# Mutating a minibinder against phosphoribosylglycinamide formyltransferase

The target is phosphoribosylglycinamide formyltransferase from Acidobacteriota. Its binding site combines lysine-rich strands and loops with aromatic and aliphatic side chains.

Target sequence: MALSGQQLSSADARREELIEICAGLPEIVIEPAGETHLSLRIRKKIFSYYLFDHHGDGKIALCCKSNLNEQRRLVRDDPESFFVPAYLGSKGWIAIRLDLDEVDWSTVTELLRRAYQELAPRKLAALVDSAG

Starting minibinder, 93 residues: MKLTKEEMKKLLKVFKEGLEKYIEENYSEEDFEPDDTPEERFDSVMDDTEVWRKVLQNSKELQEMIKELGLSEDEFFKYLDENYKLIKYEELQ

In silico complex, binder last:
Amino acid sequence: MALSGQQLSSADARREELIEICAGLPEIVIEPAGETHLSLRIRKKIFSYYLFDHHGDGKIALCCKSNLNEQRRLVRDDPESFFVPAYLGSKGWIAIRLDLDEVDWSTVTELLRRAYQELAPRKLAALVDSAG
Amino acid sequence: MKLTKEEMKKLLKVFKEGLEKYIEENYSEEDFEPDDTPEERFDSVMDDTEVWRKVLQNSKELQEMIKELGLSEDEFFKYLDENYKLIKYEELQ
Repeated sequence: MALSGQQLSSADARREELIEICAGLPEIVIEPAGETHLSLRIRKKIFSYYLFDHHGDGKIALCCKSNLNEQRRLVRDDPESFFVPAYLGSKGWIAIRLDLDEVDWSTVTELLRRAYQELAPRKLAALVDSAG
Repeated sequence: MKLTKEEMKKLLKVFKEGLEKYIEENYSEEDFEPDDTPEERFDSVMDDTEVWRKVLQNSKELQEMIKELGLSEDEFFKYLDENYKLIKYEELQ
């Protein structure tokens, strides 16, 4: 792995925080993806990945389904935190780093909620529909 | 990684054919929402990058093409990602 010791020492806590946020999504399925990643799924649809040093990129990140307009805006406005993921970038997926000194968990939560709501059955999506 | 345009097109066509077979064999109407369009269904399948790996594993032709071109699995998937619109455009045509 090409991660620093500091990135590694915080990684478990960041993954636990992510899992706790996801536990609030109705009927969420969290599964291993390969050896070090996680996939986040509602029914059979994947809406997010937790990526641990994906392709040796030296980053720990959450990758979420989004759109090209939002992807471009986020990367432009905060390129330290946001990047275009190695896979699915052409579809407008966005990656947010979870390995920086501070992580904006409110933004992480909003990205997850939007991706979930886009794909979940209408009744389930409505259960998370209160944030604006 | 440098493929010619012709090599890329052929690779994507064989991948698309394998993907269509994979969807037919592994998905049913209940795996999608009733109001999903065909494009939305295709998009959701392609969001699952393990499907890419399964399509490759199930296609001798694709495996032999990648070997002949000197590509690793990761290099092939990077080509898929960089050329995603070509997969969608070919399906729409």

In the starting complex, acidic binder residues pair with target K44, K45, K65 and K91, while binder helices 3 and 5 gather around target Y87 and L88. All structures and binding changes here are computed, not measured. Each step mutates the parent, meaning the best design so far, and is compared with it.

## The target's Y87 and its K44–I46 stretch

Step 1 makes F77N in binder helix 5, where the phenylalanine rests against target Y87. The mutation pushes predicted binding downward. N77 still touches the tyrosine, but binder T49 no longer packs against it and binder D74 loses its hydrogen bond to it. The phenyl ring may help position Y87 for these neighbours.

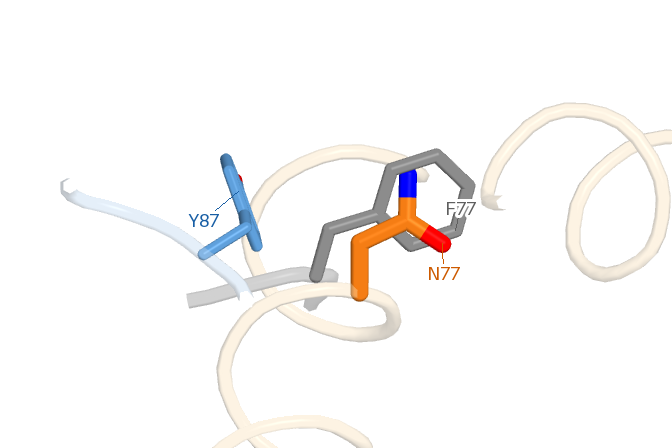
F77N beside target Y87, with the old side chain in gray, the new one in orange and target residues in blue. Only one of the repeated predictions is pictured each time, with dashes for its possible hydrogen bonds; the text counts only contacts that most of the models share.

Step 2, D31P, replaces a loop aspartate that lies against target K44 and forms a salt bridge with it. Modelled engagement is greatly reduced relative to the parent, and no reliable bound arrangement emerges. Proline removes the charge and restricts the backbone, and either could be responsible.

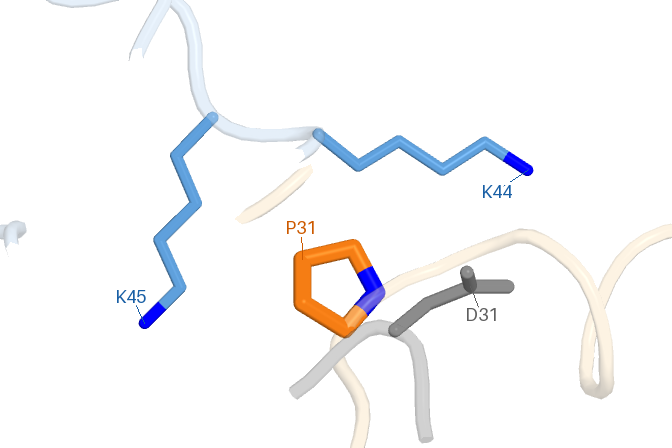
D31P overlaid on the parent's pose, with target K44 and K45.

Step 3, D48M, changes a loop residue that contacts target I46. Versus the parent, this variant is predicted to be much the weaker binder. M48 keeps the I46 contact, and binder Y27 gains a hydrogen bond to the backbone of target K44. However, the hydrogen bonds from binder D47 to target W93 and from binder D74 to target Y87 disappear. Methionine looks like a natural partner for isoleucine, yet it seems to unsettle other contacts.

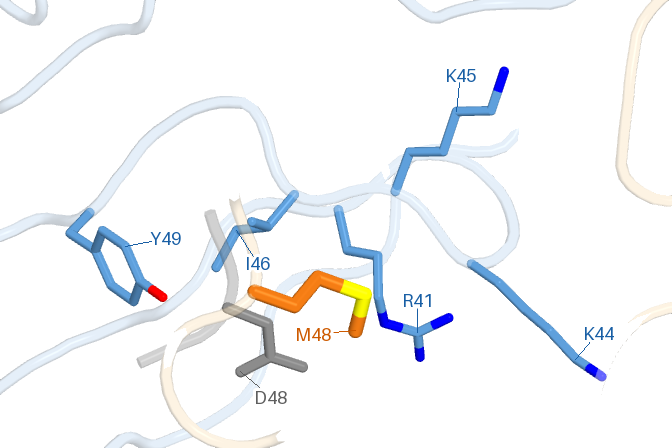
D48M with target R41, K44, K45, I46 and Y49.

Step 4, F77M, swaps the ring against target Y87 for a flexible hydrophobic chain. The variant's affinity is estimated to be far lower than the parent's. Its placement on the target is uncertain, which suggests that hydrophobicity alone is not enough here.

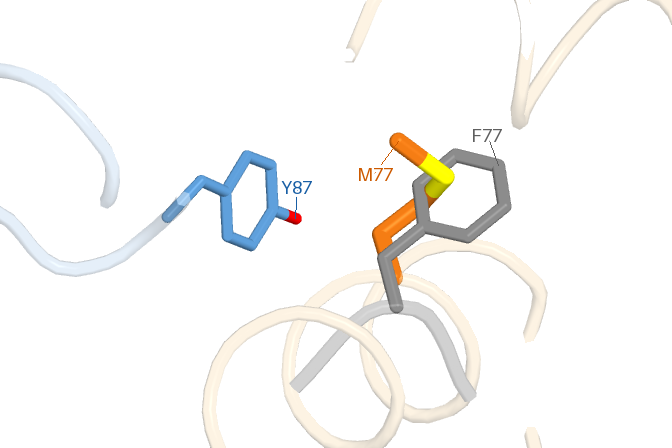
F77M overlaid on the parent's pose, with target Y87.

Step 5 makes D81L in helix 5. The aspartate touches target Y87, hydrogen-bonds to the backbone of target L88, and bonds through its own backbone to target S90. Predicted binding drops sharply, with no dependable pose. Leucine has no side-chain hydrogen-bonding groups, which probably suits this exposed target backbone poorly.

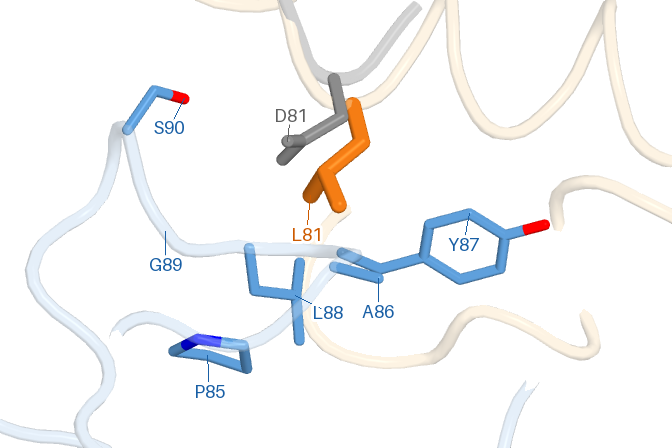
D81L overlaid on the parent's pose, with target residues P85 through S90.

## The binder's loops and their neighbouring helices

Step 6 combines Y27W, E33Y and D48G, at loop positions that contact target K44, P121 and I46, respectively. Computed engagement is much reduced, and the complex is poorly defined. Removing acids near a basic surface may hurt, though this step cannot separate the mutations.

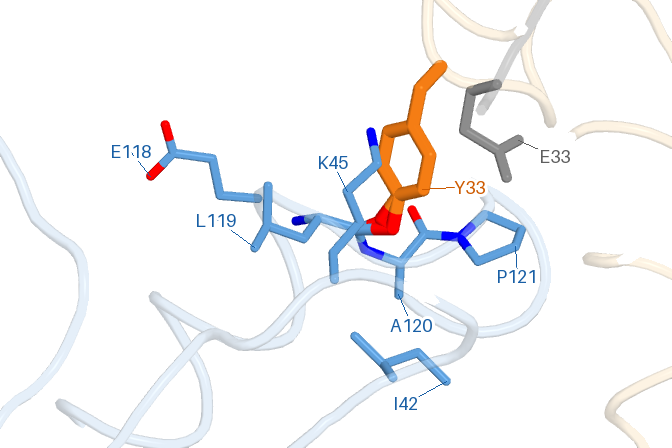
E33Y with target I42, K45, E118, L119, A120 and P121.

Step 7 combines N26S, Y27F and E33P. In the parent, the N26 backbone hydrogen-bonds to target K44, Y27 leans on that lysine, and E33 meets target P121. The variant is expected to be a far weaker binder than the parent. It has no trustworthy pose, so contacts cannot show which mutation matters.

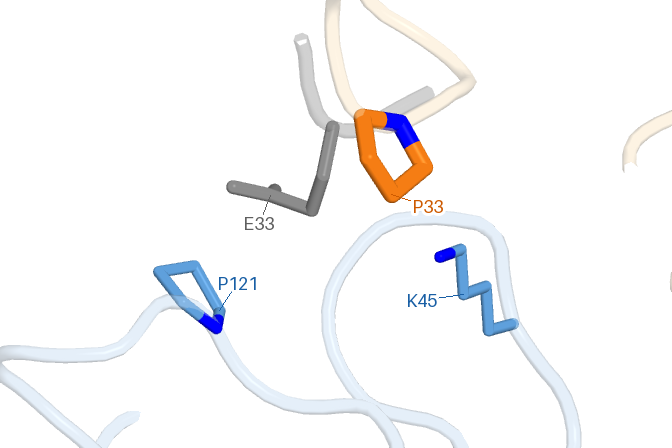
E33P overlaid on the parent's pose, with target K45 and P121.

Step 8, F77D, puts a carboxylate in place of the ring beside target Y87. Estimated affinity is far below the parent's, and the binder finds no clear seat. A short, charged side chain is probably a poor substitute for a broad nonpolar face.

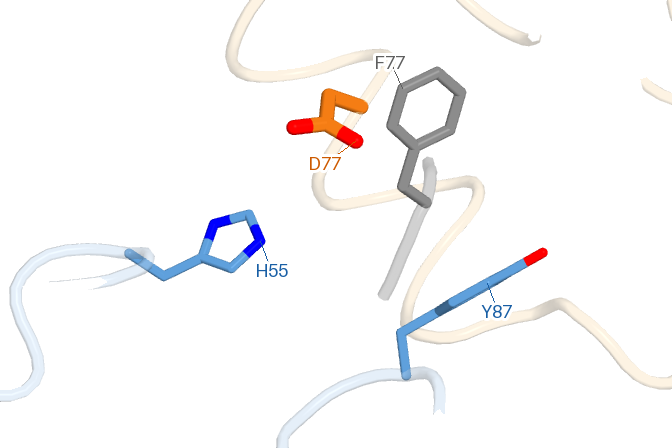
F77D with target H55 and Y87.

Step 9 combines M46D, E50Q and K78L. Binder M46 only grazes target L88 and K91, E50 has no lasting target contact, and K78 lies against target Y87. Together the mutations push predicted binding steeply downward.

D46 gains a salt bridge and a backbone hydrogen bond with target K91, Q50 brushes target I46, and L78 stays on Y87. Binder D31 adds a backbone hydrogen bond to target K45, and binder E33 moves from target P121 to R122. Meanwhile, binder D36 and D43 lose their salt bridges to target K45 and K91, respectively. The new contacts may simply come at the expense of better ones.

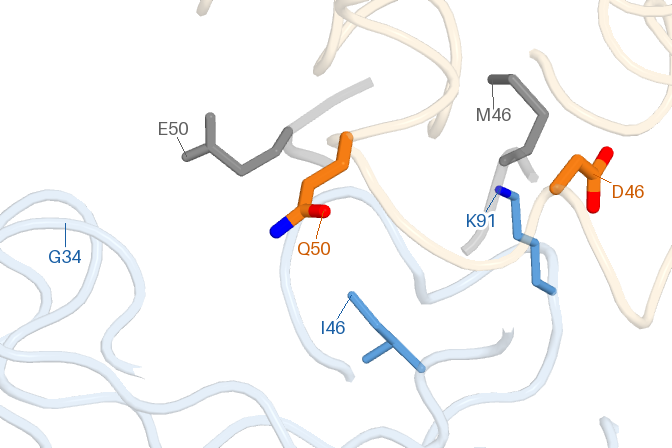
M46D and E50Q with target G34, I46 and K91.

Step 10 combines D36K, S44A and E50K. Binder D36 forms a salt bridge with target K45, S44 sits against the same lysine, and E50 has no regular partner. Modelled engagement is greatly reduced, leaving no credible pose. Turning acids into lysines plausibly repels this basic site, although no mutation is isolated.

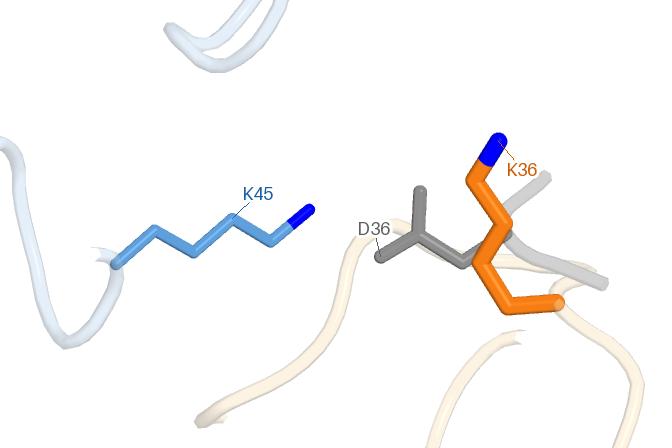
D36K overlaid on the parent's pose, with target K45.

## Around target I46, Y49 and Y87

Step 11 makes D48G alone, removing the side chain that meets target I46. Versus the parent, the variant is predicted to bind much more weakly, and its pose is unresolved. Since methionine also fares badly, aspartate may help shape the link between binder helices 2 and 3, or supply useful charge.

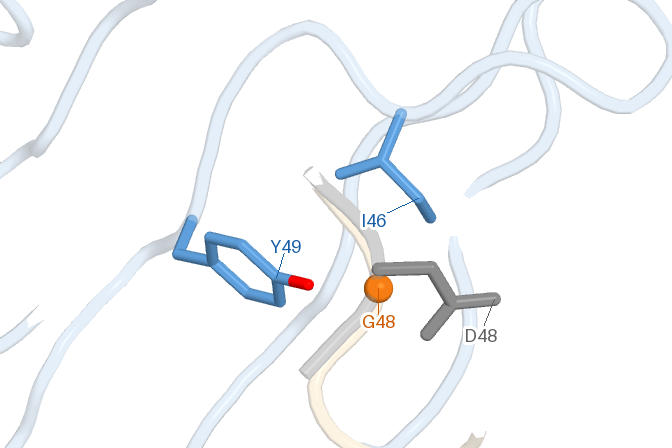
D48G overlaid on the parent's pose, with target I46 and Y49.

Step 12, F77V, exchanges the ring on target Y87 for a small branched side chain. Affinity is estimated to be far lower than the parent's, with no convincing complex. Valine probably lacks the reach and flat surface of phenylalanine.

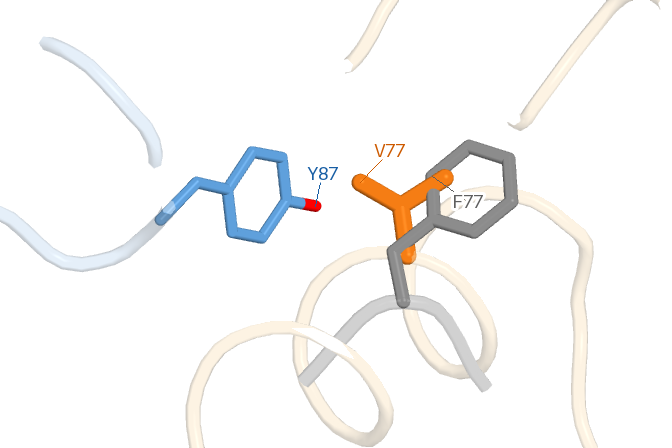
F77V overlaid on the parent's pose, with target Y87.

Step 13, F77H, offers target Y87 a smaller, more polar ring. Predicted binding falls a long way. H77 makes no persistent target contact, and although binder T49 picks up target Y49, it loses Y87. Binder W52 also leaves target L88, and the hydrogen bond from binder D74 to Y87 breaks. Aromatic character alone appears insufficient.

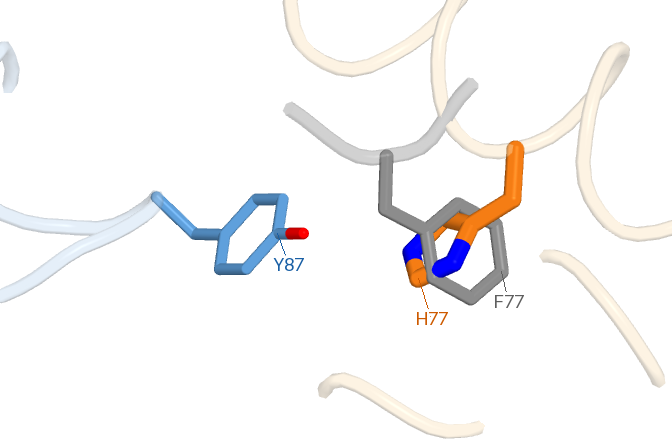
F77H with target Y87.

Step 14, E50Q, neutralizes a helix 3 glutamate that has no stable contact with the target. Computed engagement is much reduced, and the binder cannot be placed reliably. The contacts do not explain this, though longer-range attraction to the basic site is one possibility.

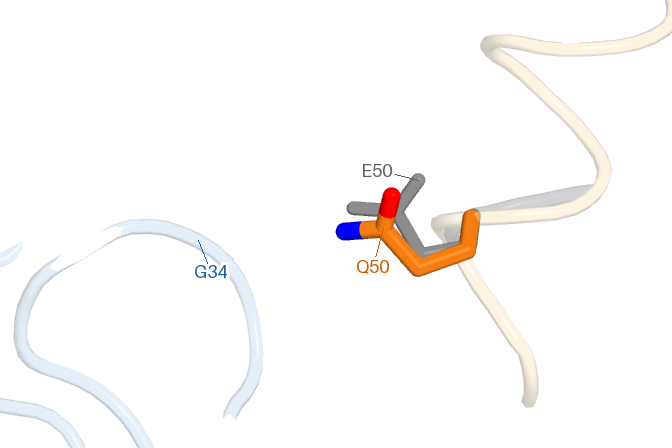
E50Q overlaid on the parent's pose, with target G34.

Step 15 makes T49V in binder helix 3. The threonine packs against target Y87 and L88, and its backbone hydrogen-bonds to target Y49. Versus the parent, the variant is predicted to be the stronger binder, and it becomes the new parent. V49 keeps those contacts and also packs against target Y49. Valine has nearly the shape of threonine, with a methyl replacing the hydroxyl, which likely suits these largely nonpolar surroundings.

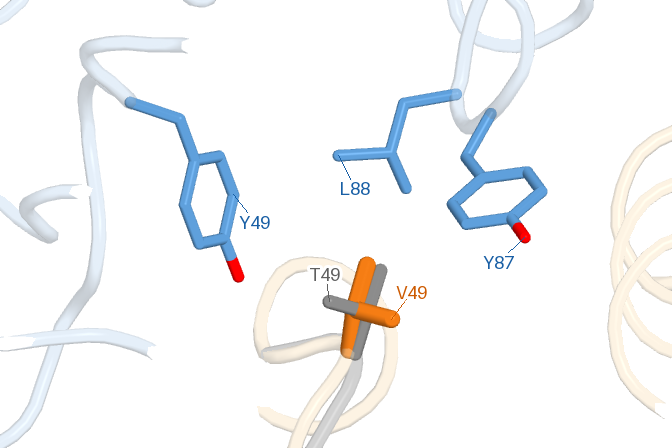
Binder T49V with target Y49, Y87 and L88.

Step 16 combines V49L, D74H and K78Q. Binder V49 sits among target Y49, Y87 and L88. Binder D74 touches target H55 and hydrogen-bonds to both H55 and Y87, while K78 rests on Y87. Estimated affinity is higher than the parent's, so all three mutations carry forward.

L49 retains the valine's contacts, and Q78 stays against Y87. H74 packs against both H55 and Y87, keeping the hydrogen bond only to Y87. Binder Y84 gains a hydrogen bond to target K91. Binder D43 loses a salt bridge to target K65, W52 its packing against target L88, and D81 its bond to the L88 backbone. Fuller packing or the removal of a lysine near a basic site could explain the gain, but no single mutation can be credited.

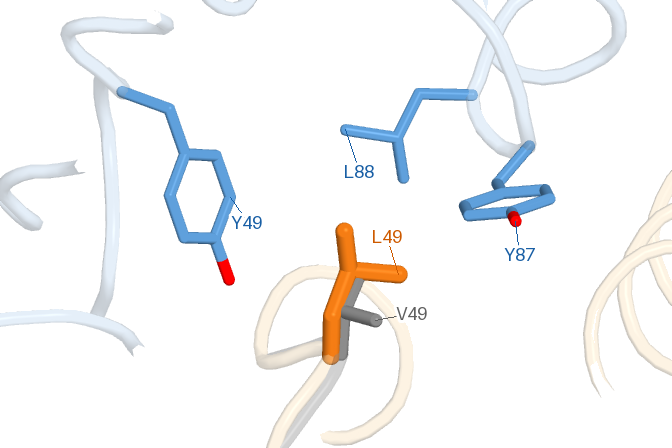
Binder V49L with target Y49, Y87 and L88.

## Helix 5 beside target S90 and K91

Step 17, Y84W, replaces a tyrosine that both packs against target K91 and hydrogen-bonds to it. The mutation pushes predicted binding downward. W84 contacts target S90 and K91, but its hydrogen bond goes to the S90 backbone. Binder M46 takes over from D43 in making a backbone hydrogen bond to K91, and binder D81 gains packing against target L88. The larger ring apparently does not make up for losing the tyrosine's bond to the lysine.

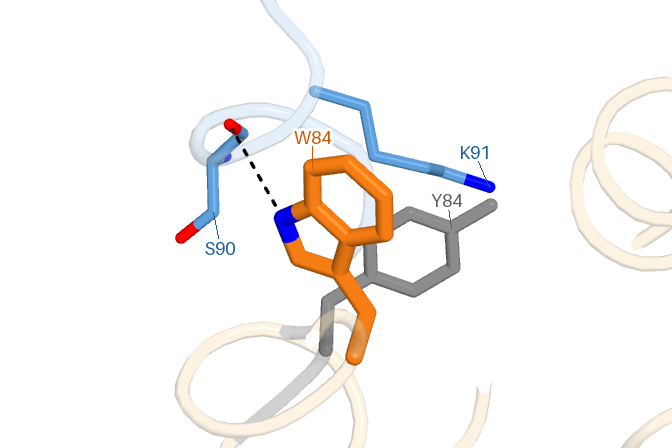
Y84W with target S90 and K91.

Step 18 combines K9R, F77M and Y84W. Binder K9, in helix 1, has no sustained target contact, F77 rests on target Y87, and Y84 packs and hydrogen-bonds with target K91. Modelled engagement is reduced relative to the parent. R9 likewise finds no steady partner, M77 touches Y87, and W84 touches K91 without a hydrogen bond. The decline fits the separate results for F77M and Y84W, while the effect of K9R is unknown.

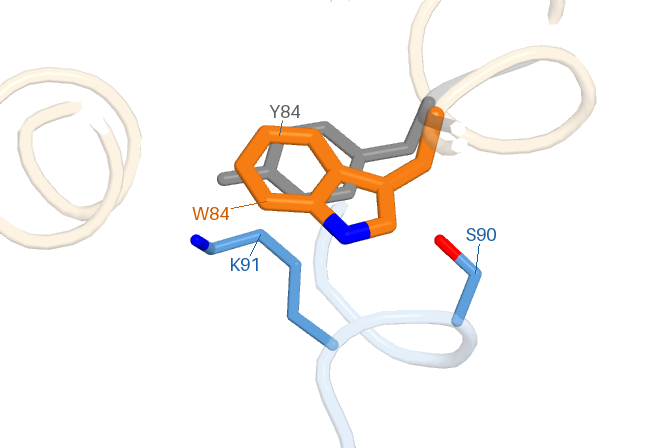
Y84W in the triple variant, with target S90 and K91.

## The whole interface

The best design is the step 16 variant, which differs from the start by T49L, D74H and K78Q. It is predicted to bind far better than the starting design, and its interface is modelled with confidence.

Final sequence: MKLTKEEMKKLLKVFKEGLEKYIEENYSEEDFEPDDTPEERFDSVMDDLEVWRKVLQNSKELQEMIKELGLSEHEFFQYLDENYKLIKYEELQ

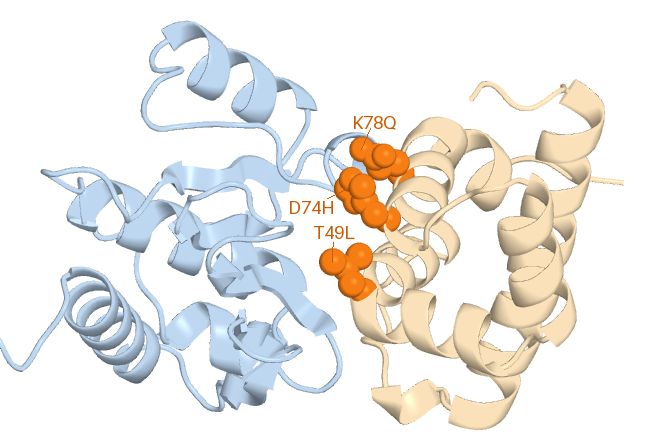
The final complex, with the target in pale blue, the binder in pale orange and the side chains changed by T49L, D74H and K78Q as orange spheres.

The predictions favor a binder that packs closely around target Y87. Binder position 49 does best with an aliphatic side chain among target Y49, Y87 and L88. Valine helps by itself, and leucine does better still when accompanied by H74 and Q78. Binder W52 and F77 add aromatic packing on Y87, and phenylalanine outperforms every replacement tried at 77. Nearby, the predictions favor a polar D81 facing target S90, and Y84 hydrogen-bonded to target K91.

They also favor acids facing the target's basic residues. In the final model, binder D31 pairs with target K44, D35 with R122, D36 with K45, and D47 with K65 and K91. Binder D48 and E50 are worth keeping too, even though neither forms a salt bridge with the target. The changes to avoid, on these predictions, are removing or reversing the acids tested in this region, replacing F77 with a smaller or more polar residue, putting leucine at 81, and enlarging Y84 to tryptophan.